Mutating a minibinder against a GH18 domain-containing protein

The target was a GH18 domain-containing protein from Alistipes sp. An66, and the sequence used may represent one domain of it. The site comprised a β-strand, a short helix and the loops around them.

Target sequence: MITSCAKDAMEPQVDAAVVSTTRAYGDKTPKVMAYIEVNDTNPLNAMLYRMDGEPFIDIVTIFAANIRANGTEPQLWLNDNVTKILVPDAGSTTTGHYKYVQPIRQDGGKVLMTILGDHQRVGVANLTEANQEKFAEILAWAVEEYQLDGIDFDDVHI

Starting binder, 65 residues: LPENAKAKAYQEGEYLYVEIYDADDPDLIYETFKLELPLPDITVEVEYDDDNEMILKVTFNSKIL

Co-folded model of the target and the binder:
């Protein structure tokens, strides 16, 4: 059982397509962020903006989810339109984030979810330290669950 | 880009122009970008983050066509 000695060459294969075909965000100046009010606008419209065949918009923000109270603890709340953008139907791989987030990310864009405080009871700026940790865990879960690239905070708007 | 570079953005017709200029000599233009707008009813603001990097914030004002 003698195999060729090409085994050592296999480790670097992961990076080749990324280096040659994908631009890293943060290297471009100016960086372009689009705020998408999903009650009014389809997030995929961001992909229409092209300069020299490349995406002009680097970051798409889904505006917006809210922080709300659940008893004494913070809770992430999505209205129906945000839910449609982020949450697939049961068993579906063609709805929710599969339809509205993945195409943007596959095009090279980054997708964030904006957190808007309700201003009256619970907001990002007025959480206790313990509740800030709990909310950060909820946000980390949401980033993974909705296949996002991160979170955008906009607590100063209602 | 030089540390004193700033950006301004303006729309003429169905084009967005972004100019990178010298804050100490605004007539000195380092670079101009021109973008055709498939959906032209947008608002563009220039911001600078904590690391002084230039950010264009785009808001779409129109409903879906």
């Amino acid at each position: 059982m003698i195999t060729s000695c090409a085994k050592d060459a296999m480790e670097p294969q992961v990076d080749a397509a990324v280096v040659s075909t994908t631009r890293a965000y943060g290297d471009k100046t100016p960086k372009v962020m689009a705020y998408i009010e999903v009650n009014d606008t389809n997030p995929l419209n961001a992909m229409l903006y092209r300069m020299d065949g490349e995406p002009f918009i680097d970051i798409v923000t889904i505006f917006a989810a809210n922080i709300r109270a659940n008893g004494t603890e913070p809770q992430l709340w999505l209205n129906d339109n945000v839910t449609k953008i982020l949450v697939p139907d049961a068993g579906s791989t063609t709805t929710g984030h599969y339809k509205y987030v993945q195409p943007i990310r596959q095009d090279g864009g980054k997708v964030l979810m904006t957190i808007l405080g309700d201003h009256q009871r619970v907001g990002v700026a007025n959480l206790t330290e313990a509740n800030q940790e709990k909310f950060a865990e909820i946000l980390a879960w949401a980033v993974e669950e909705y296949q996002l690239d991160g979170i955008d905070f906009d607590d100063v708007h209602i | 880009l030089p540390e004193n570079a700033k950006a301004k953005a303006y729309q003429e017709g169905e084009y967005l122009y972004v100019e990178i200029y010298d804050a100490d000599d605004p007539d000195l233009i380092y670079e101009t970008f021109k973008l055709e707008l498939p959906l032209p009813d947008i608002t563009v603001e220039v911001e600078y983050d904590d690391d002084n990097e230039m950010i264009l914030k785009v808001t779409f004002n129109s409903k879906i066509l």

The binder's fifth strand paired with the target strand through backbone hydrogen bonds from Lys31 to Tyr35, with target Pro30, Leu48, Tyr49, Met51 and Phe56 offering nonpolar surface nearby. All structures and binding outcomes here were computed, and none was measured. Each candidate was compared with the template, the best design up to that point. Every mutation was in the binder.

The first candidate carried Ile64→Leu, at a loop residue that grazed target Asp40, Thr41, Asn42 and Asn45. The mutation was predicted to be neutral and was not kept. Leucine brushed the same residues, so exchanging these isomers probably mattered little at such a loose contact.

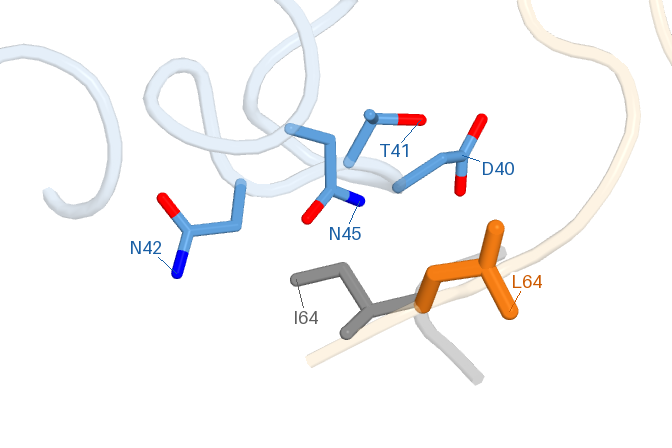
Ile64→Leu beside target Asp40, Thr41, Asn42 and Asn45, with the old side chain gray, the new one orange and target residues blue. In every panel, a dashed line is a polar contact in that particular model; a bond that most other predictions lack is treated as absent in the text.

Leu56→Asp changed a fifth-strand residue that lay against target Pro30 and Val32 and formed backbone hydrogen bonds with target Lys31 and Met33. This candidate came out far behind in the prediction and could not be placed reliably on the target. Burying a carboxylate against nonpolar groups would cost it its water, which probably undermined the strand pairing.

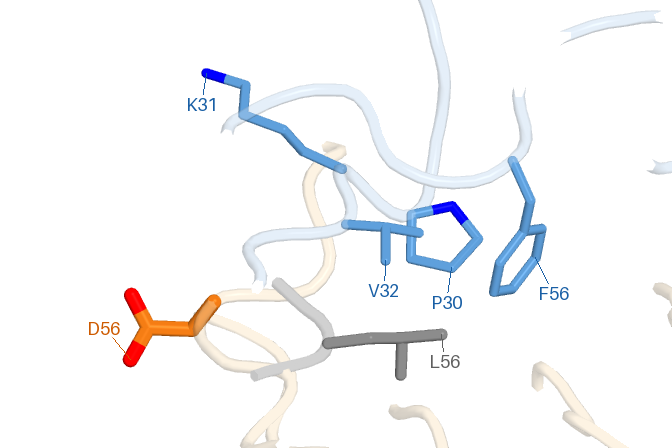
Leu56→Asp laid onto the template's pose, with target Pro30, Lys31, Val32 and Phe56.

In the second strand, Val18→Phe replaced a side chain that only just reached target Pro30. The prediction was deleterious. The ring met target Phe56, and binder Leu1 and Ile20 gained contact with target Pro30. However, binder Leu16 moved from target Phe56 to Tyr49, binder Leu35 left target Met51, and binder Leu39 lost its backbone hydrogen bond to target Tyr49. The added bulk seemed to displace its neighbors.

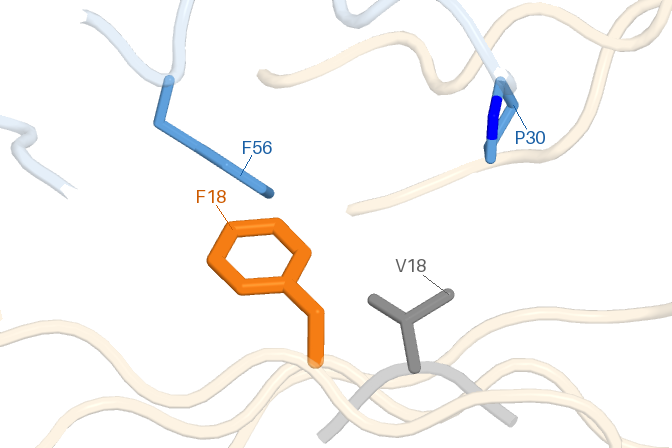
Val18→Phe with target Pro30 and Phe56.

Thr59→Ile altered a fifth-strand residue in faint contact with target Tyr35. It made no appreciable difference to the prediction, and the template stayed. Isoleucine was equally peripheral, although binder Leu56 gained contact with target Phe56. Both side chains are β-branched and suit a strand, and the hydroxyl was apparently dispensable.

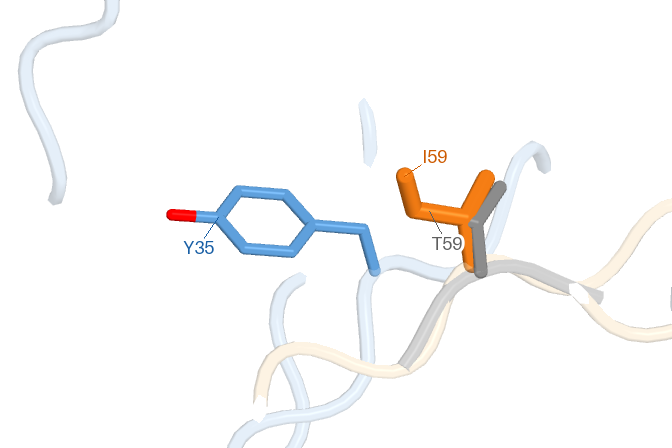
Thr59→Ile with target Tyr35.

Next came Leu35→Asp, at a loop residue resting on target Met51 and Phe56. It was predicted to be strongly deleterious, and no dependable binding arrangement emerged. Methionine and phenylalanine offer a carboxylate little to replace its water, so this patch probably needed a hydrophobic partner.

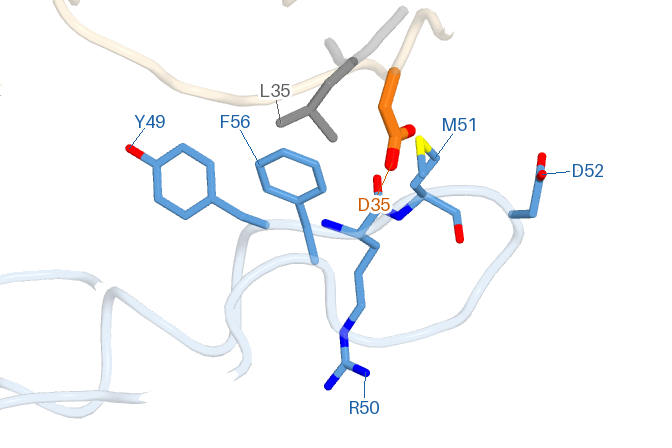
Leu35→Asp laid onto the template's pose, with target Tyr49, Arg50, Met51, Asp52 and Phe56.

Leu56→Lys returned to the leucine covering target Pro30 and Val32. The prediction put it far behind the template, with the binder's placement uncertain. Since both charges fared badly here, the likely trouble was loss of a fitted nonpolar side chain, whatever the sign of its replacement.

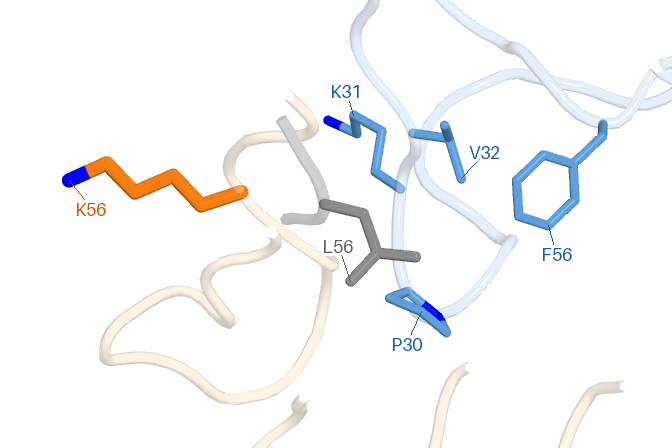
Leu56→Lys laid onto the template's pose, with target Pro30, Lys31, Val32 and Phe56.

Also in the fifth strand, Met54→Phe replaced a residue that touched target Pro30 and shared a backbone hydrogen bond with target Lys31. This candidate came out behind in the prediction. The ring contacted target Thr29 and Pro30, and binder Phe33 also reached that proline, but the bond to Lys31 disappeared. A rigid ring may have pried this end of the paired strands apart.

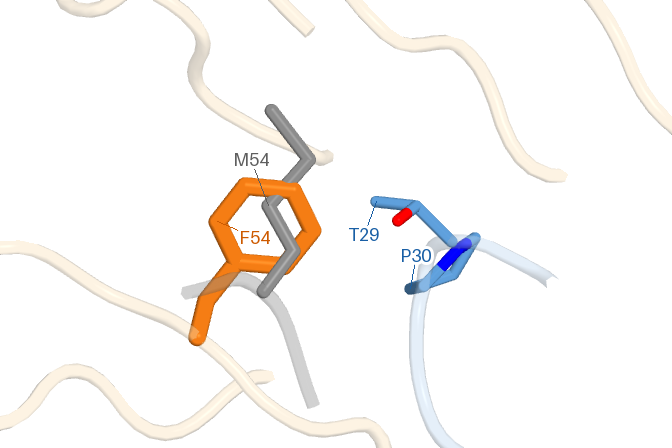
Met54→Phe with target Thr29 and Pro30.

Leu56→Trp put a large aromatic group where leucine met target Pro30 and Val32. Its predicted effect was severely deleterious, and the complex could not be modelled with confidence. Hydrophobicity alone did not suffice, probably because the indole was too big for the space beside the paired backbones.

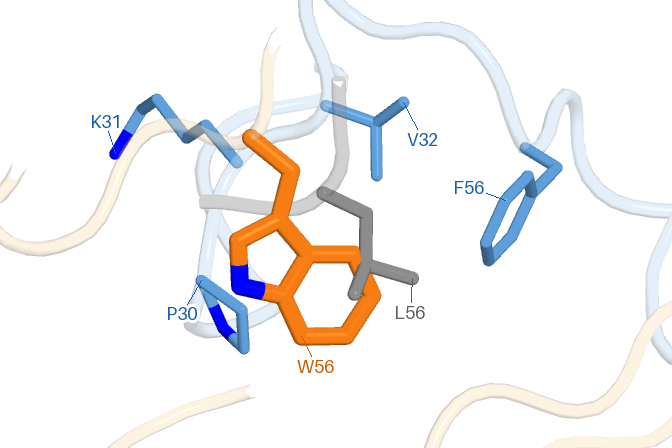
Leu56→Trp with target Pro30, Lys31, Val32 and Phe56.

Met54→Ile revisited the methionine next to target Pro30 and Lys31. The result was neutral in the prediction, and the mutation was not adopted. Isoleucine preserved both the proline contact and the backbone bond to the lysine. Binder Phe33 again reached target Pro30, so the retained bond was the more plausible reason that isoleucine fared better than phenylalanine.

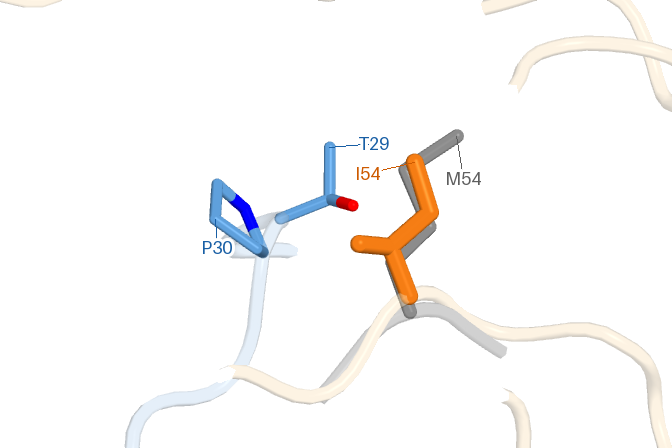
Met54→Ile with target Thr29 and Pro30, the old binder laid onto the new pose.

Glu53→Asp shortened a fifth-strand residue that skimmed target Lys31. The candidate was predicted to be about level with the template, which was retained. Aspartate made no lasting target contact, suggesting that the glutamate had contributed little despite the opposite charge nearby.

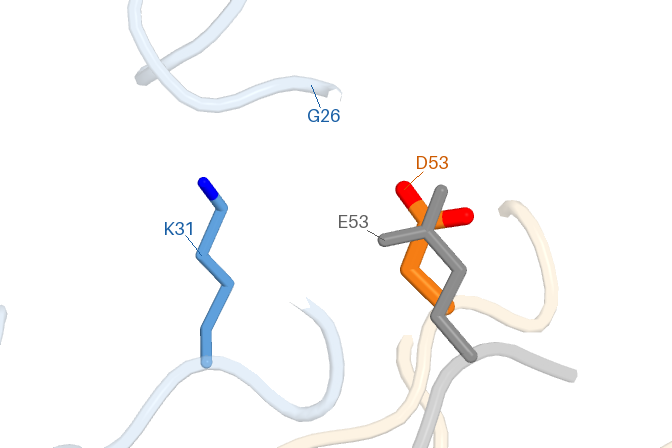
Glu53→Asp with target Gly26 and Lys31.

Glu36→Asp shortened a loop residue that had no persistent contact with the target. It was predicted to be beneficial, and this candidate became the template. The binder shifted, and Asp36 lay against target Arg50 and Asp52, formed a backbone-to-backbone hydrogen bond with target Arg50, and hydrogen-bonded to the backbone of target Gly53. Binder Leu16 moved from target Phe56 to Tyr49, while binder Val18 and Ile20 settled on target Phe56 and Pro30, respectively. Binder Leu35 and Leu37 let go of target Met51 and Tyr49, respectively. The shorter side chain probably held its carboxylate at the right reach for the target loop, letting the backbones approach.

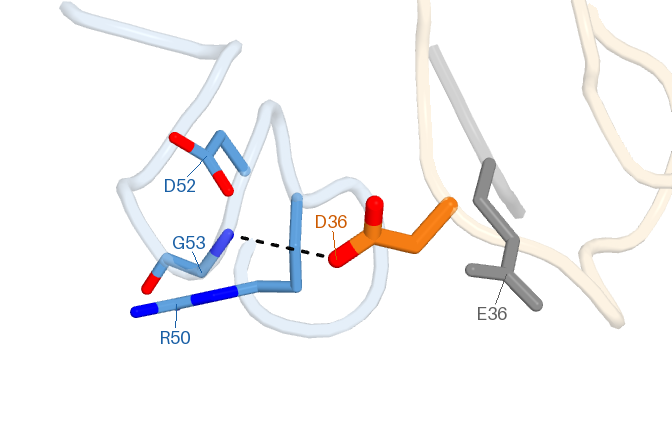
Glu36→Asp with target Arg50, Asp52 and Gly53, the old binder laid onto the new pose.

With Asp36 carried forward, Ile20→Tyr changed the second-strand residue now sitting on target Pro30. It fell far behind in the prediction and yielded no trustworthy placement. Tyrosine can stack on proline, but here it probably lacked room or disturbed the binder's own packing.

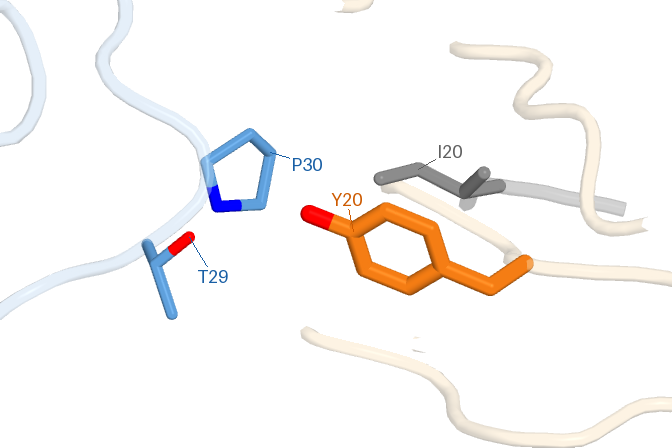
Ile20→Tyr laid onto the template's pose, with target Thr29 and Pro30.

Val58→His altered a fifth-strand residue that contacted target Ala34 and made backbone hydrogen bonds with target Met33 and Tyr35. The mutation was predicted to be highly deleterious, leaving the binding arrangement unresolved. Valine favors strands and fits small nonpolar spaces, whereas the larger, polar imidazole probably obstructed the pairing.

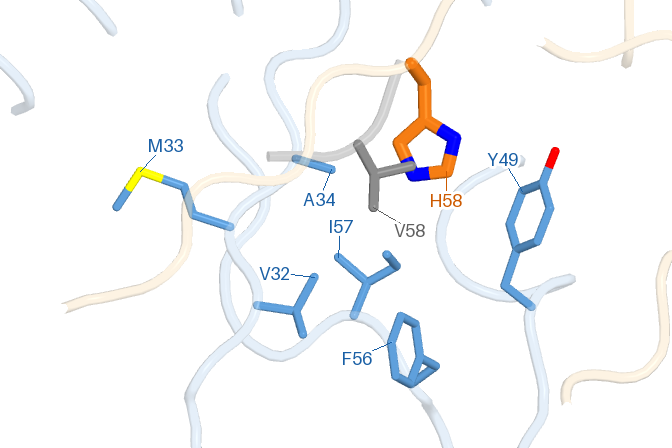
Val58→His with target Val32, Met33, Ala34, Tyr49, Phe56 and Ile57.

Val18→Met lengthened a side chain that, in this template, leaned on target Phe56. The prediction placed it behind. Methionine kept that contact, but binder Asp36 lost its packing against target Arg50 and its bond to target Gly53, and binder Pro40 lost a backbone hydrogen bond to target Tyr49. As with phenylalanine, extra size here seemed to unsettle the binder's loop.

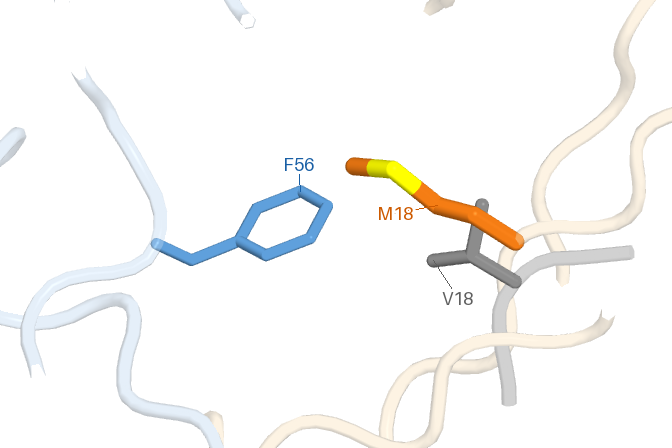
Val18→Met with target Phe56.

Leu56→Val trimmed the leucine against target Pro30 and Val32. It was predicted to be strongly deleterious. Valine nevertheless retained both contacts and the backbone bonds to target Lys31 and Met33. Elsewhere, binder Val18 and Phe33 left target Phe56 and binder Leu16 left target Tyr49, while binder Val18, Leu35 and Leu37 picked up target Pro30, Met51 and Tyr49, respectively. These exchanges did not fully explain so large a drop, but all four substitutions at this position suggested a need for leucine's particular size and shape.

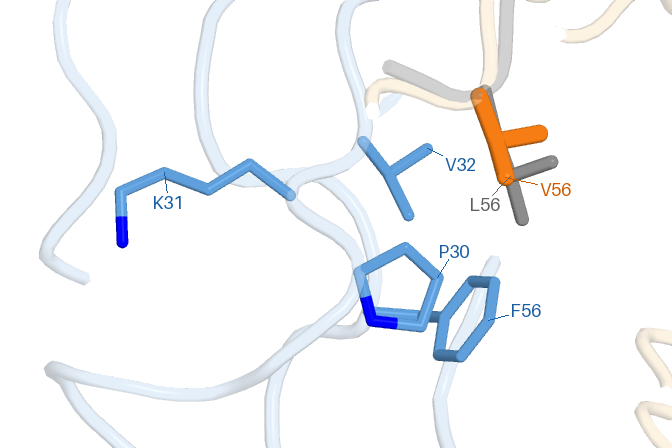
Leu56→Val with target Pro30, Lys31, Val32 and Phe56.

Leu39→Met changed a loop residue nestled against target Leu48 and Tyr49. This came out behind in the prediction. Methionine held no stable target contact, and the hydrogen bonds from binder Asp36 to target Gly53 and from the binder Leu65 backbone to target Asn45 were lost. A flexible, unbranched chain may have anchored the loop less well.

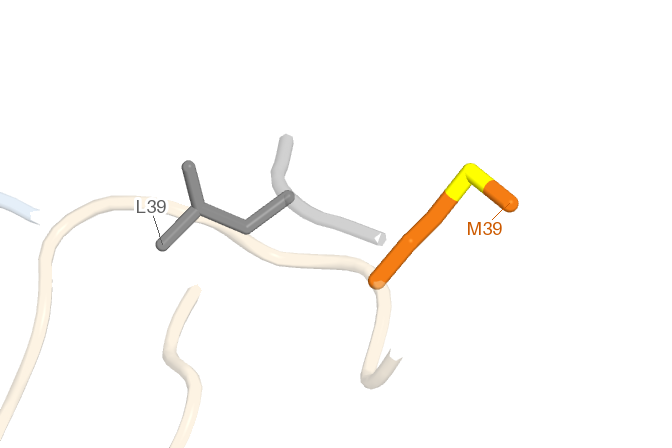
Leu39→Met, the old binder laid onto the new pose, with no target residue near enough to draw.

In the third strand, Phe33→Asp removed a ring that spanned target Pro30, Met51 and Phe56. The prediction was deleterious by a wide margin. Aspartate kept only the methionine contact and sat near the like charge of target Asp52. Binder Thr32 and Leu35 gained contacts on this patch, but binder Leu35 left target Tyr49, and the bonds from binder Asp36 to target Gly53 and binder Pro40 to target Tyr49 vanished. Lost nonpolar cover and charge repulsion probably both contributed.

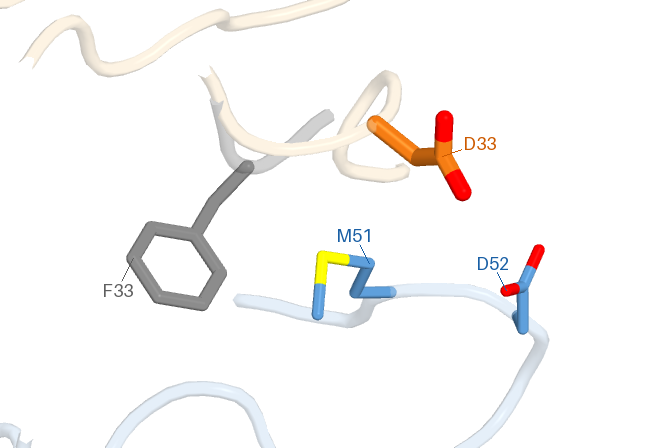
Phe33→Asp with target Met51 and Asp52, the old binder laid onto the new pose.

Asp36→Ala removed the carboxylate from the residue engaging target Arg50, Asp52 and Gly53. It was predicted to be deleterious. Alanine merely grazed target Tyr49, and the binder shifted, with its Leu16, Val18, Ile20, Leu35 and Leu37 reversing the contact changes seen when Asp36 was introduced. Since neither alanine nor glutamate engaged the target loop, the advantage seemed to require both a polar group and a short reach.

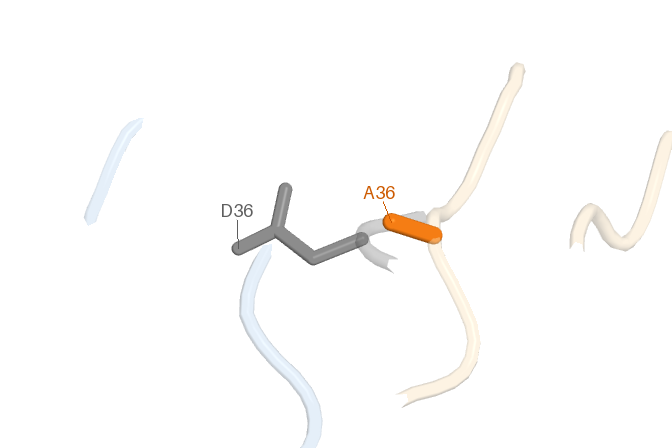
Asp36→Ala, the old binder laid onto the new pose, with no target residue near enough to draw.

Leu39→Val shortened the loop residue lying against target Leu48 and Tyr49. The candidate came out ahead in the prediction and became the template. Valine touched the same residues, so the contacts alone did not explain the gain. Given the methionine result, a compact, branched side chain may have seated the loop more snugly.

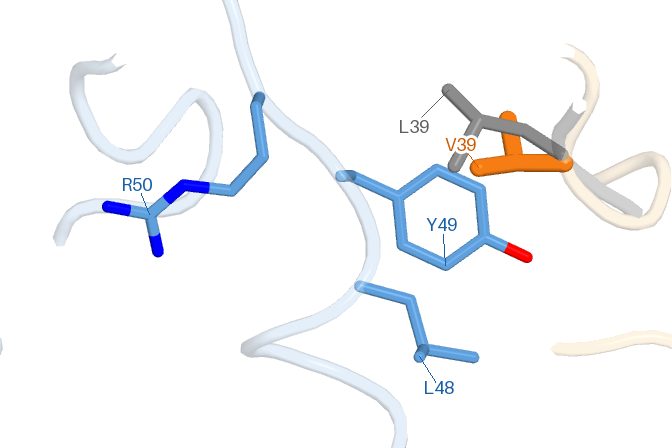
Leu39→Val with target Leu48, Tyr49 and Arg50.

The best design overall combined Glu36→Asp and Leu39→Val. It came out far ahead of the starting binder in the prediction, and its interface was modelled with confidence.

Final binder: LPENAKAKAYQEGEYLYVEIYDADDPDLIYETFKLDLPVPDITVEVEYDDDNEMILKVTFNSKIL

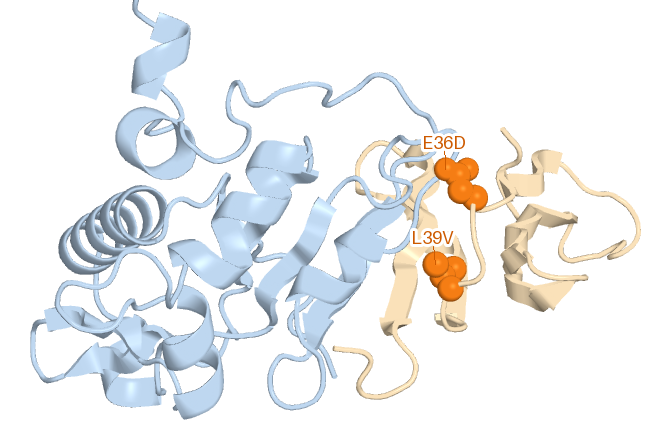
The whole final complex, with the target pale blue, the binder pale orange and side chains that differ from the start as orange spheres.

For this target, the predictions favored a binder strand paired with the backbone of target Lys31, Met33 and Tyr35, with leucine at binder position 56 and valine at 58. They favored nonpolar cover of target Pro30, Tyr49, Met51 and Phe56, supplied by binder Phe33, Leu35, Ile20 and a small Val18. Binder Phe60 also made broad contact, including target Ile36, Tyr49 and Ile57, but was never varied. In the binder's loop, the preferred residues were aspartate at 36, bonding to the target backbone around Arg50 and Gly53 despite the nearby charge of target Asp52, and valine at 39, against target Leu48 and Tyr49. Binder positions 53, 54, 59 and 64 tolerated modest swaps without predicted gain. The predictions disfavored charge at binder positions 33, 35 and 56, bulkier side chains at 18, 20, 56 and 58, an aromatic ring at 54, methionine at 39, and even shortening Leu56 to valine.